Editing a nanobody against a secondary thiamine-phosphate synthase enzyme

The target was the secondary thiamine-phosphate synthase enzyme from Archaeoglobales: MIKVVEVELDTNEMADITDEVRRFVKESGKDEGAVLVFSKGSTGAVTTIEYEPGLKKDFPRVMERIAPYDDYYEHHKTWGDDNGSSHVKSAIVGTSLVVPFKNGELLLGTWQQIVVINFDTRRRRREVILQLLQAL

The starting nanobody, numbered sequentially along its chain, was: QVQLQESGGGLVQAGGSLRLSCAASGSLASIDSVGWYRQAPGKEREQVAGIVSDRIRVYADSVKGRFTISRDNDTVYLQMNSLKPEDTAVYYCAATEKSPSDPRKETDYWGQGTQVTVSS

This is the structural model for those sequences.
Amino acid sequence: MIKVVEVELDTNEMADITDEVRRFVKESGKDEGAVLVFSKGSTGAVTTIEYEPGLKKDFPRVMERIAPYDDYYEHHKTWGDDNGSSHVKSAIVGTSLVVPFKNGELLLGTWQQIVVINFDTRRRRREVILQLLQAL
Amino acid sequence: QVQLQESGGGLVQAGGSLRLSCAASGSLASIDSVGWYRQAPGKEREQVAGIVSDRIRVYADSVKGRFTISRDNDTVYLQMNSLKPEDTAVYYCAATEKSPSDPRKETDYWGQGTQVTVSS
């Protein structure tokens, strides 16, 4: 069972998609299993974070410190673009999660939301693949 | 209270296009998500497409790239291109309202449905 979530995001913007994952599990009719959450592309990411105004500002600020846009990247010689930092940020955070569920409920912590992030240097329509993983 | 009415269904040949419309009476301002579901004979109802916000859309894998959901104020559209016989179903407009006091508590509103038939 596969569903696609499209999210319009500016550079360094994140969106909480936890409710979409919950609805996906509900629509599956399964009581337990896991959901693969996969951010399609090499300049986007998925992770979990508390989705609150402070961390929404802190996270991109820290990521910019780790892989500054205004730094030297060999990537720019290969393709003639300016998004080397975007690829590095995506690789550091990661592009997939697996979230277990039981009794039809995601096994998330109270302050844990599933977020998709756009690290590209321009606004993107990011695609997130939700795929049901069943126990054998 | 929200009332939903579908239009634009009908008979179309495979490879053709249809555009479904859903008019809402009442305000959609309190609605968390709006979208389209379908049910073919002998099958469970499935979500086809949804709008959760001005920036979040959801599609079933089977229609991704062929169907496009959009919204203009209180009207929700489903543009259906490259239609296949497998797309034959009753299509329902739906809206979901979350309780302000408990966001996990949802109320669903449904339209009456519109038949879409894709013939070869």
């Amino acid at each position: 069972m596969i569903k696609v979530v499209e999210v319009e995001l500016d550079t360094n913007e994140m969106a909480d998609i936890t409710d979409e994952v919950r609805r996906f599990v509900k629509e599956s009719g399964k009581d337990e299993g896991a959901v693969l959450v996969f951010s399609k592309g090499s300049t986007g990411a998925v992770t979990t974070i508390e989705y609150e105004p402070g961390l929404k500002k802190d996270f991109p600020r820290v990521m910019e410190r780790i892989a500054p846009y205004d730094d030297y990247y060999e990537h720019h010689k290969t393709w003639g673009d300016d998004n080397g930092s975007s690829h590095v940020k995506s690789a550091i955070v990661g592009t997939s999660l697996v979230v277990p569920f039981k009794n039809g409920e995601l096994l998330l912590g109270t302050w844990q939301q599933i977020v998709v992030i756009n690290f590209d240097t321009r606004r993107r329509r990011r695609e997130v693949i939700l795929q049901l993983l069943q126990a054998l | 209270q929200v009332q939903l009415q579908e239009s634009g269904g009908g008979l179309v040949q495979a490879g053709g296009s249809l555009r479904l419309s859903c008019a809402a009476s009442g305000s959609l301002a309190s609605i968390d998500s709006v979208g389209w579901y379908r049910q073919a004979p002998g099958k469970e109802r499935e979500q086809v497409a949804g709008i959760v916000s001005d920036r979040i859309r959801v599609y079933a894998d089977s229609v991704k790239g062929r169907f496009t959901i959009s919204r203009d104020n209180d009207t929700v559209y489903l543009q259906m291109n490259s239609l296949k016989p497998e797309d034959t179903a009753v299509y329902y407009c739906a809206a979901t309202e979350k309780s302000p006091s408990d966001p996990r508590k949802e109320t669903d509103y449904w339209g009456q449905g519109t038949q879409v038939t894709v013939s070869s």

None of these binders was made or assayed; every structure and binding effect is a prediction.

The first variant, p.Ser33Ala/p.Thr96Ile, changed a CDR1 serine that grazed target Arg23 and a CDR3 threonine with no steady contact. Predicted binding was improved, and both edits entered the incumbent, the best design so far. Ala33 and Ile96 each brushed target Arg23. Nonpolar groups may suit the hydrocarbon stem of that arginine, though such light contacts explained little.

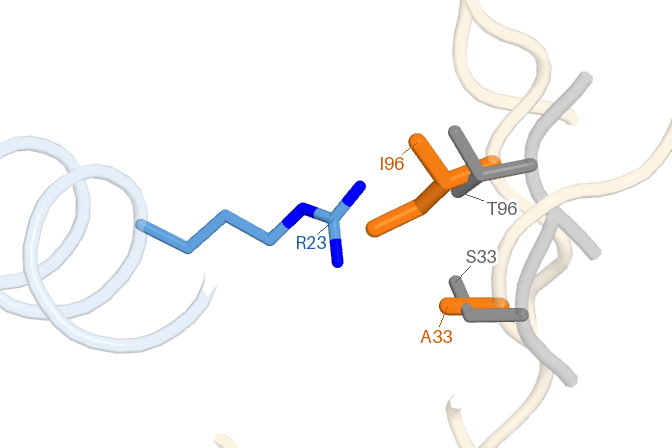
Binder edits p.Ser33Ala/p.Thr96Ile near target Arg23, with old side chains gray, new ones orange and target residues blue. Throughout, dashed lines are the polar contacts of just the one model drawn; a bond that most other predictions lack is treated as absent in the text.

In p.Lys98Asp/p.Asp108Tyr, both in CDR3, the original lysine formed a salt bridge with target Asp19 while lying near target Arg23, and the aspartate grazed target Lys26. Predicted affinity fell. Asp98 now paired with target Arg23 but faced the like charge of target Asp19, and Tyr108 made only glancing contacts. Binder Asp32 lost its own bridge to that arginine, so the charge reversal may merely have traded partners.

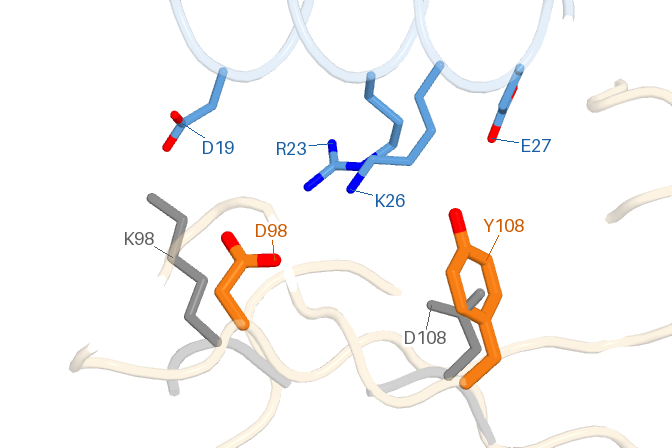
Binder edits p.Lys98Asp/p.Asp108Tyr with target Asp19, Arg23, Lys26 and Glu27.

Next came p.Val58Tyr/p.Arg104Asp. The CDR2 valine rested against target Lys3 and Val5, while the CDR3 arginine had no lasting partner. The pair was predicted to be strongly deleterious. Tyr58 kept only target Lys3, and Asp104 brushed target Arg22. Hydrogen bonds from binder Gln47 to target Lys3 and between the backbones of binder Tyr59 and target Val4 disappeared, suggesting that the bulky ring disturbed pairing with the target strand.

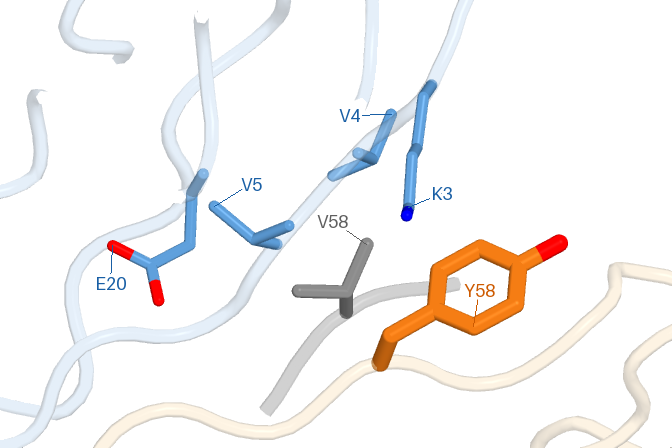
Binder edit p.Val58Tyr with target Lys3, Val4, Val5 and Glu20.

The variant p.Arg55Leu/p.Lys98Leu replaced two positive charges. In CDR2, Arg55 shared a backbone hydrogen bond with target Glu8, lay against target Glu8 and Ala15, bridged to target Glu13 and hydrogen-bonded to target Tyr51; binder Lys98 paired with target Asp19. Predicted binding was greatly reduced, and the nanobody could not be placed reliably. Leucine cannot form salt bridges, but neither edit could be blamed alone.

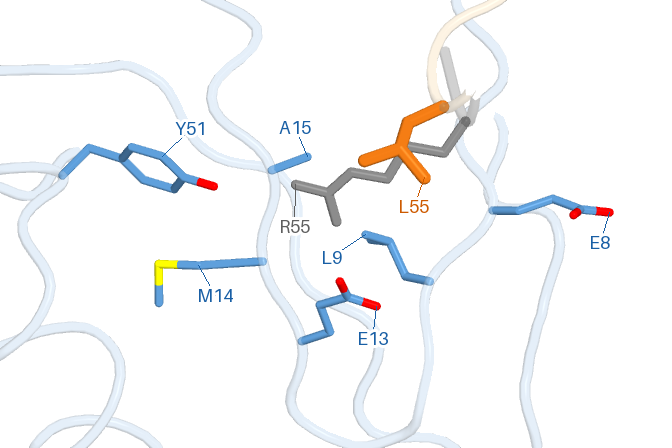
Binder edit p.Arg55Leu with target Glu8, Glu13, Ala15 and Tyr51.

With p.Arg55Phe/p.Ile56Thr, the same arginine changed along with its neighbor, which nestled against target Val7 and Glu20. The variant ranked far lower in the predictions. Phe55 kept the backbone bond and leaned on target Glu8 and Arg123, but Thr56 only skimmed target Val5, Glu6 and Val7. The smaller, more polar threonine probably filled the space between target strand and helix poorly.

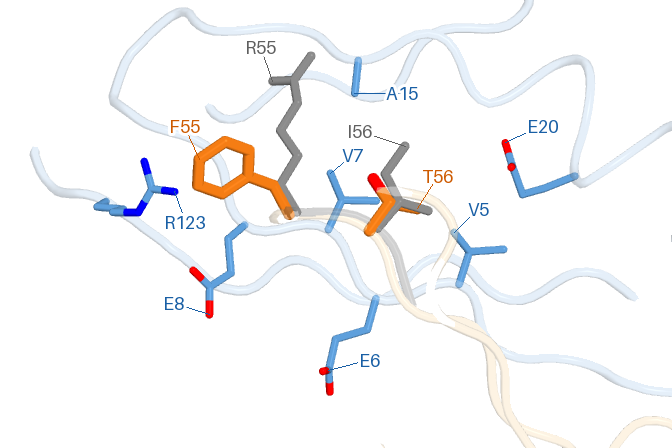
Binder edits p.Arg55Phe/p.Ile56Thr with target Val7, Glu8, Glu20 and Arg123.

In p.Val52Thr/p.Arg55Asn/p.Tyr59Met/p.Lys98Arg, two further CDR2 residues changed alongside Arg55 and Lys98: Val52, which touched target Glu20, and Tyr59, which lay against target Glu6 and bonded to the backbone of target Val4. Predicted affinity fell steeply. Arg98 retained the salt bridge and Met59 the backbone bond, but Thr52 and Asn55 hardly reached the target. Thinner contact across CDR2 was a plausible cause.

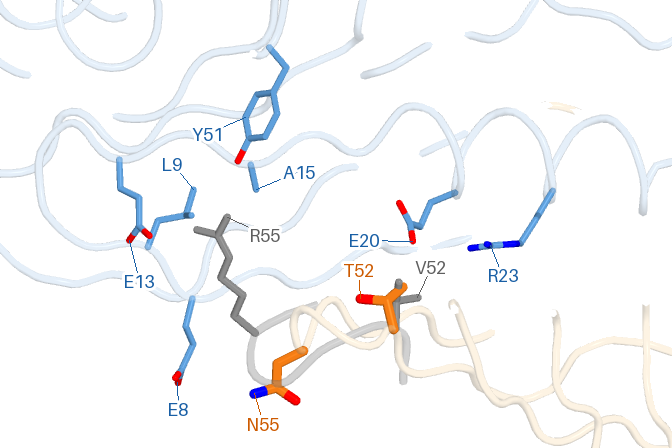
Binder edits p.Val52Thr/p.Arg55Asn with target Glu8, Glu13, Glu20 and Arg23.

The variant p.Asp32Ala/p.Val52Phe/p.Arg55His/p.Tyr59His revisited those three CDR2 sites and replaced the CDR1 aspartate that paired with target Arg23. A large reduction in binding was predicted. Phe52 spread over target Asp19, Glu20 and Arg23, and His59 hydrogen-bonded to target Glu6, but Ala32 lost contact and His55 kept only its backbone bond. The added contacts apparently did not offset the lost ones.

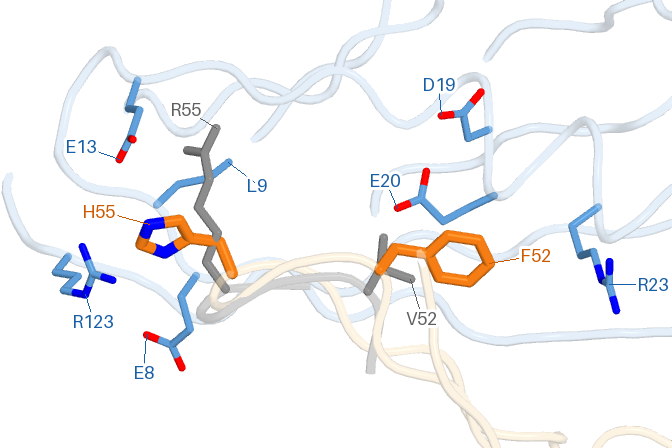
Binder edits p.Val52Phe/p.Arg55His with target Glu8, Asp19, Glu20 and Arg23.

In p.Ile56Asn/p.Arg57His/p.Lys98Tyr/p.Glu106Asp, the original Ile56 sat against target Val7 and Glu20, and Arg57 bonded backbone to backbone with target Glu6. In CDR3, Lys98 and Glu106 paired with target Asp19 and Arg23, respectively. The combination was predicted to be highly deleterious and gave no dependable complex. Altering nonpolar packing and both CDR3 salt bridges together may have removed too much support.

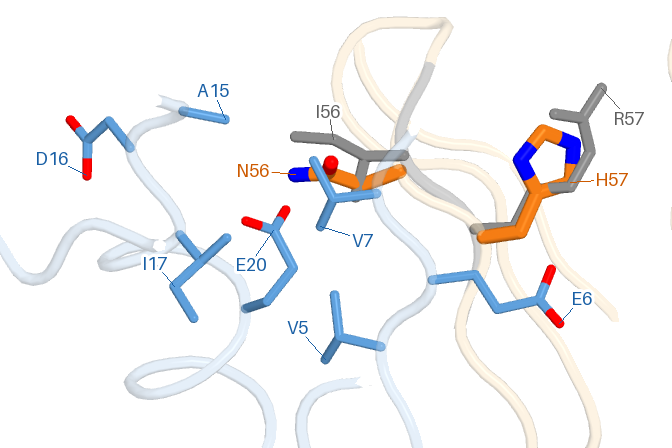
Binder edits p.Ile56Asn/p.Arg57His, overlaid on the incumbent's pose, with target Glu6, Val7, Ile17 and Glu20.

For p.Ala33Phe/p.Ile56His, the outgoing alanine just reached target Arg23, and the isoleucine lay against target Val7 and Glu20. Predicted affinity dropped sharply, with no trustworthy binding arrangement. Phenylalanine may have crowded the helix, or the polar histidine may have suited target Val7 poorly; the two possibilities could not be separated.

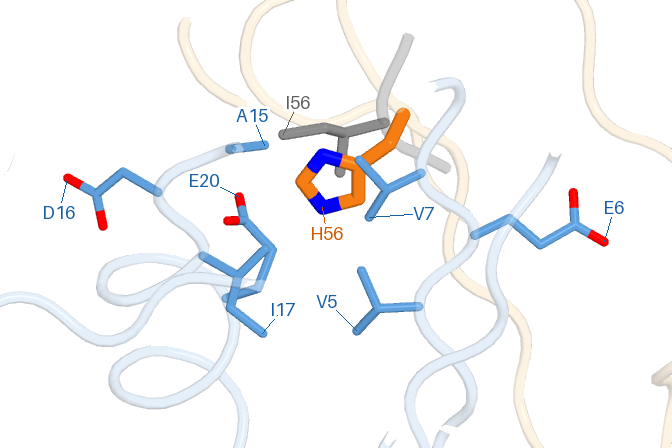
Binder edit p.Ile56His, overlaid on the incumbent's pose, with target Val5, Val7, Ile17 and Glu20.

The edits p.Arg57Tyr/p.Val58Thr involved the backbone partner of target Glu6 and the valine beside target Lys3 and Val5. This variant was predicted to rank lower. Both new residues preserved those contacts, although binder Arg55 lost its backbone bond to target Glu8. Threonine resembles valine in shape, so placing a hydroxyl against nonpolar surface was one possible cost.

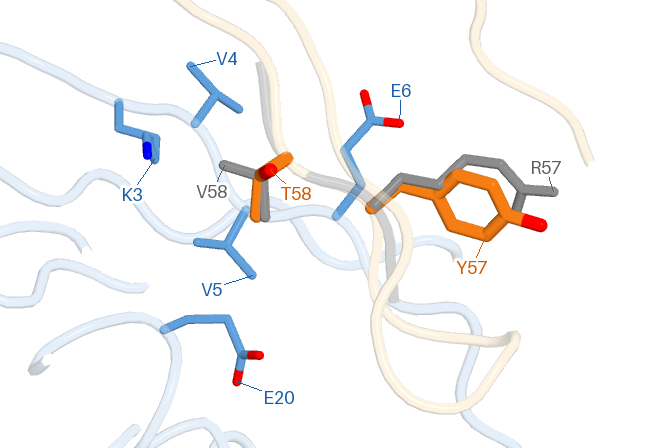
Binder edits p.Arg57Tyr/p.Val58Thr with target Lys3, Val5 and Glu6.

In p.Val52Asp/p.Tyr59Arg, charged residues replaced the valine touching target Glu20 and the tyrosine alongside target Val4 and Glu6. Predicted binding was severely reduced, and the position of the nanobody became uncertain. Asp52 might have been repelled by target Glu20, while a flexible arginine might have substituted poorly for the ring.

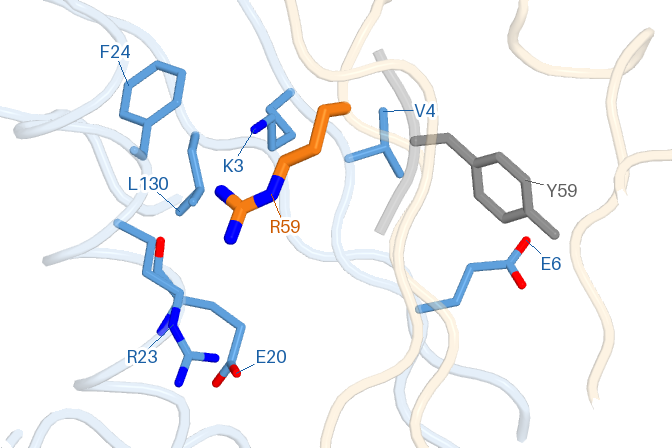
Binder edit p.Tyr59Arg, overlaid on the incumbent's pose, with target Lys3, Val4 and Glu6.

The variant p.Asp32Glu/p.Val52Thr/p.Arg57Glu/p.Lys98Arg altered the binder residues that met target Arg23, Glu20, Glu6 and Asp19, respectively. It ranked far below the incumbent in the predictions and yielded no reliable docking. Glu57 would have brought negative charge near target Glu6 and Glu8, a conceivable penalty, though the three more conservative edits could also have contributed.

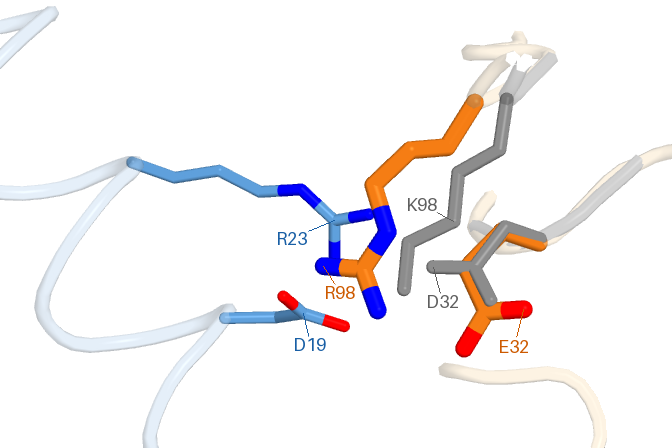
Binder edits p.Asp32Glu/p.Lys98Arg, overlaid on the incumbent's pose, with target Asp19 and Arg23.

Next, p.Arg57Trp/p.Val58Ala/p.Tyr59Met/p.Ile96Thr changed three residues running along target Lys3 to Glu6 and reverted the isoleucine that grazed target Arg23. Predicted affinity fell markedly. Trp57 covered target Glu6, Glu8 and Arg125, and the backbone bonds at binder positions 57 and 59 survived. However, Ala58 exchanged target Lys3 and Val5 for Glu20, and binder Asp32 lost its salt bridge. Backbone pairing alone seemed insufficient.

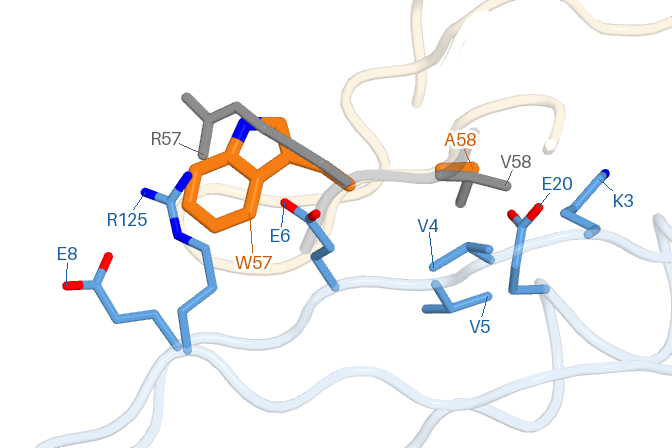
Binder edits p.Arg57Trp/p.Val58Ala with target Lys3, Val5, Glu6, Glu8 and Arg125.

In p.Arg55Tyr/p.Arg57Lys, the first arginine contacted target Glu8, Glu13, Ala15 and Tyr51, and the second bonded to the backbone of target Glu6. Predicted binding was essentially unchanged, and the incumbent stayed. Both backbone bonds persisted, and Tyr55 lay against target Glu8. The salt bridge to target Glu13 therefore appeared dispensable, which cautioned against blaming its loss for earlier results.

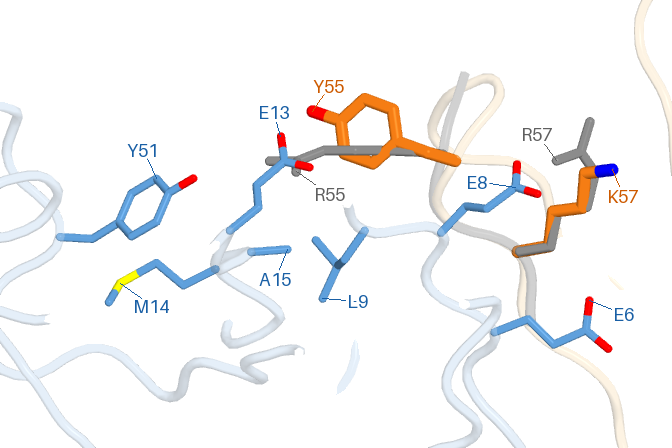
Binder edits p.Arg55Tyr/p.Arg57Lys with target Glu6, Glu8, Glu13 and Tyr51.

Of the residues changed in p.Val34Leu/p.Val52Ser/p.Asp54Lys/p.Ser99Asp, spread over all three CDRs, only Val52 had a steady contact, with target Glu20. Predicted affinity rose, and this variant became the incumbent. Ser52 just brushed that glutamate, and the other new residues made no lasting contact. Binder Tyr37, Ile56 and Val58 gained packing with target Glu27, Ile17 and Glu20, respectively, while Val58 left target Val5 and binder Arg55 lost its backbone bond and salt bridge. The nanobody may have settled closer to the helix, but no single edit could be credited.

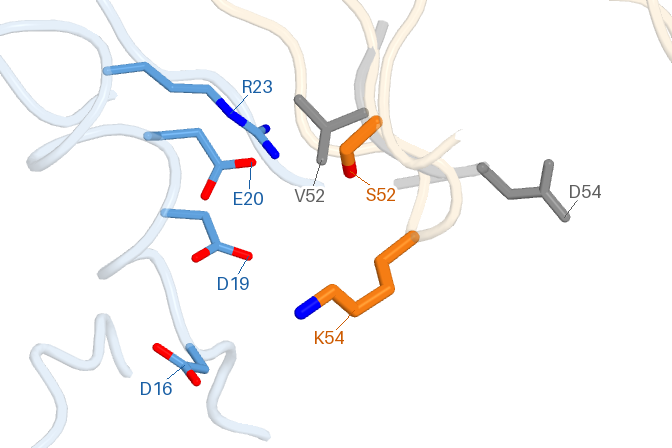
Binder edits p.Val52Ser/p.Asp54Lys with target Asp16, Asp19, Glu20 and Arg23.

On this background came p.Ala33Asn/p.Arg57Ile/p.Val58Ile/p.Ile96Leu. Ala33 grazed target Arg23 and Ile96 now rested on it; Arg57 bonded to the backbone of target Glu6 near target Arg125, and Val58 touched target Lys3 and Glu20. The set was predicted to be deleterious. Ile58 traded target Glu20 for Val5, while the other three kept their main contacts. Those small changes offered no clear explanation.

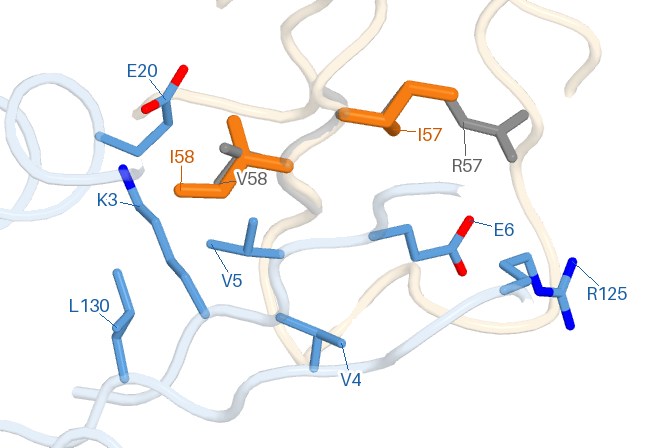
Binder edits p.Arg57Ile/p.Val58Ile with target Lys3, Val5, Glu6 and Glu20.

In p.Asp102Asn/p.Glu106Asp, both in CDR3, the aspartate had no steady partner and the glutamate paired with target Arg23. Predicted binding was reduced. Asn102 stayed clear of the target, and Asp106 kept the salt bridge. Target Arg23 gained binder Tyr37 and Asp108 as partners but lost binder Asp32, and binder Ile56 left target Ile17. The shorter acid may have rearranged the network around the arginine.

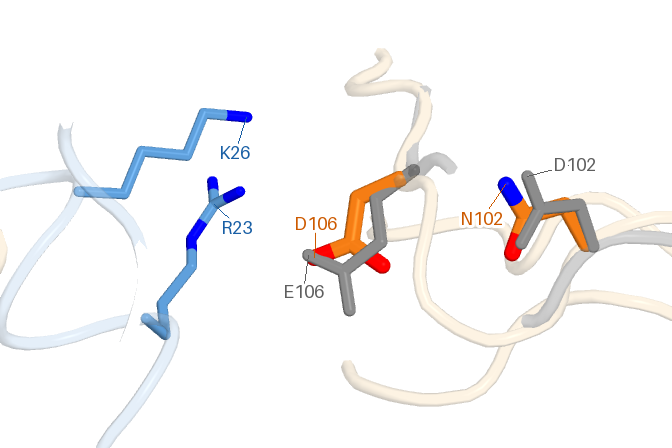
Binder edits p.Asp102Asn/p.Glu106Asp with target Arg23 and Lys26.

The best design overall carried p.Ser33Ala/p.Val34Leu/p.Val52Ser/p.Asp54Lys/p.Thr96Ile/p.Ser99Asp and ranked far higher than the start in predicted binding, with a confidently modelled interface. Its sequence was: QVQLQESGGGLVQAGGSLRLSCAASGSLASIDALGWYRQAPGKEREQVAGISSKRIRVYADSVKGRFTISRDNDTVYLQMNSLKPEDTAVYYCAAIEKDPSDPRKETDYWGQGTQVTVSS

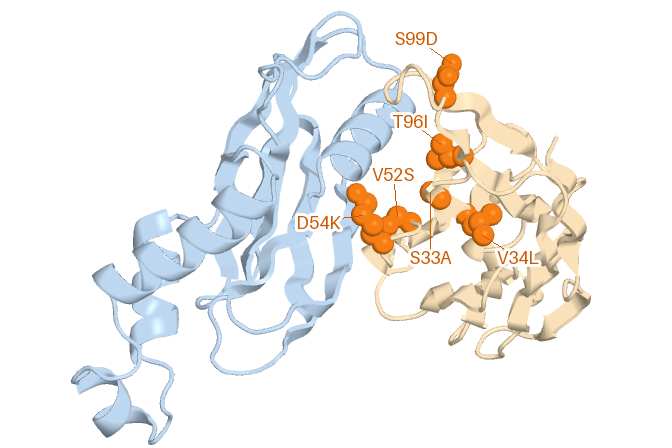
The whole final complex, with the target pale blue, the binder pale orange and side chains that differ from the start as orange spheres.

The predictions favored a binder that paired with the target's N-terminal strand while covering the adjacent helix. Binder Arg57, Tyr59 and Asp61 made backbone bonds to target Glu6, Val4 and Ile2. In the framework, Lys64 paired with target Glu6 and Glu127, while Gln47 and Tyr37 hydrogen-bonded to target Lys3 and Glu27. The preferred side chains were branched and nonpolar at binder positions 56 and 58, isoleucine and valine respectively, with tyrosine at 59. Along the helix, the predictions favored lysine at 98 opposite target Asp19, and Asp32, Glu106 and nonpolar Ile96 around target Arg23. Position 55 tolerated tyrosine, alongside lysine at 57, and position 52 accepted a small serine.

Because edits always came in groups, the warnings remained inferences. The predictions argued against polar residues at binder position 56, resizing Val58 or making it polar, replacing Tyr59, placing acids at 52 or 57, and disturbing the charged residues that faced target Asp19 and Arg23.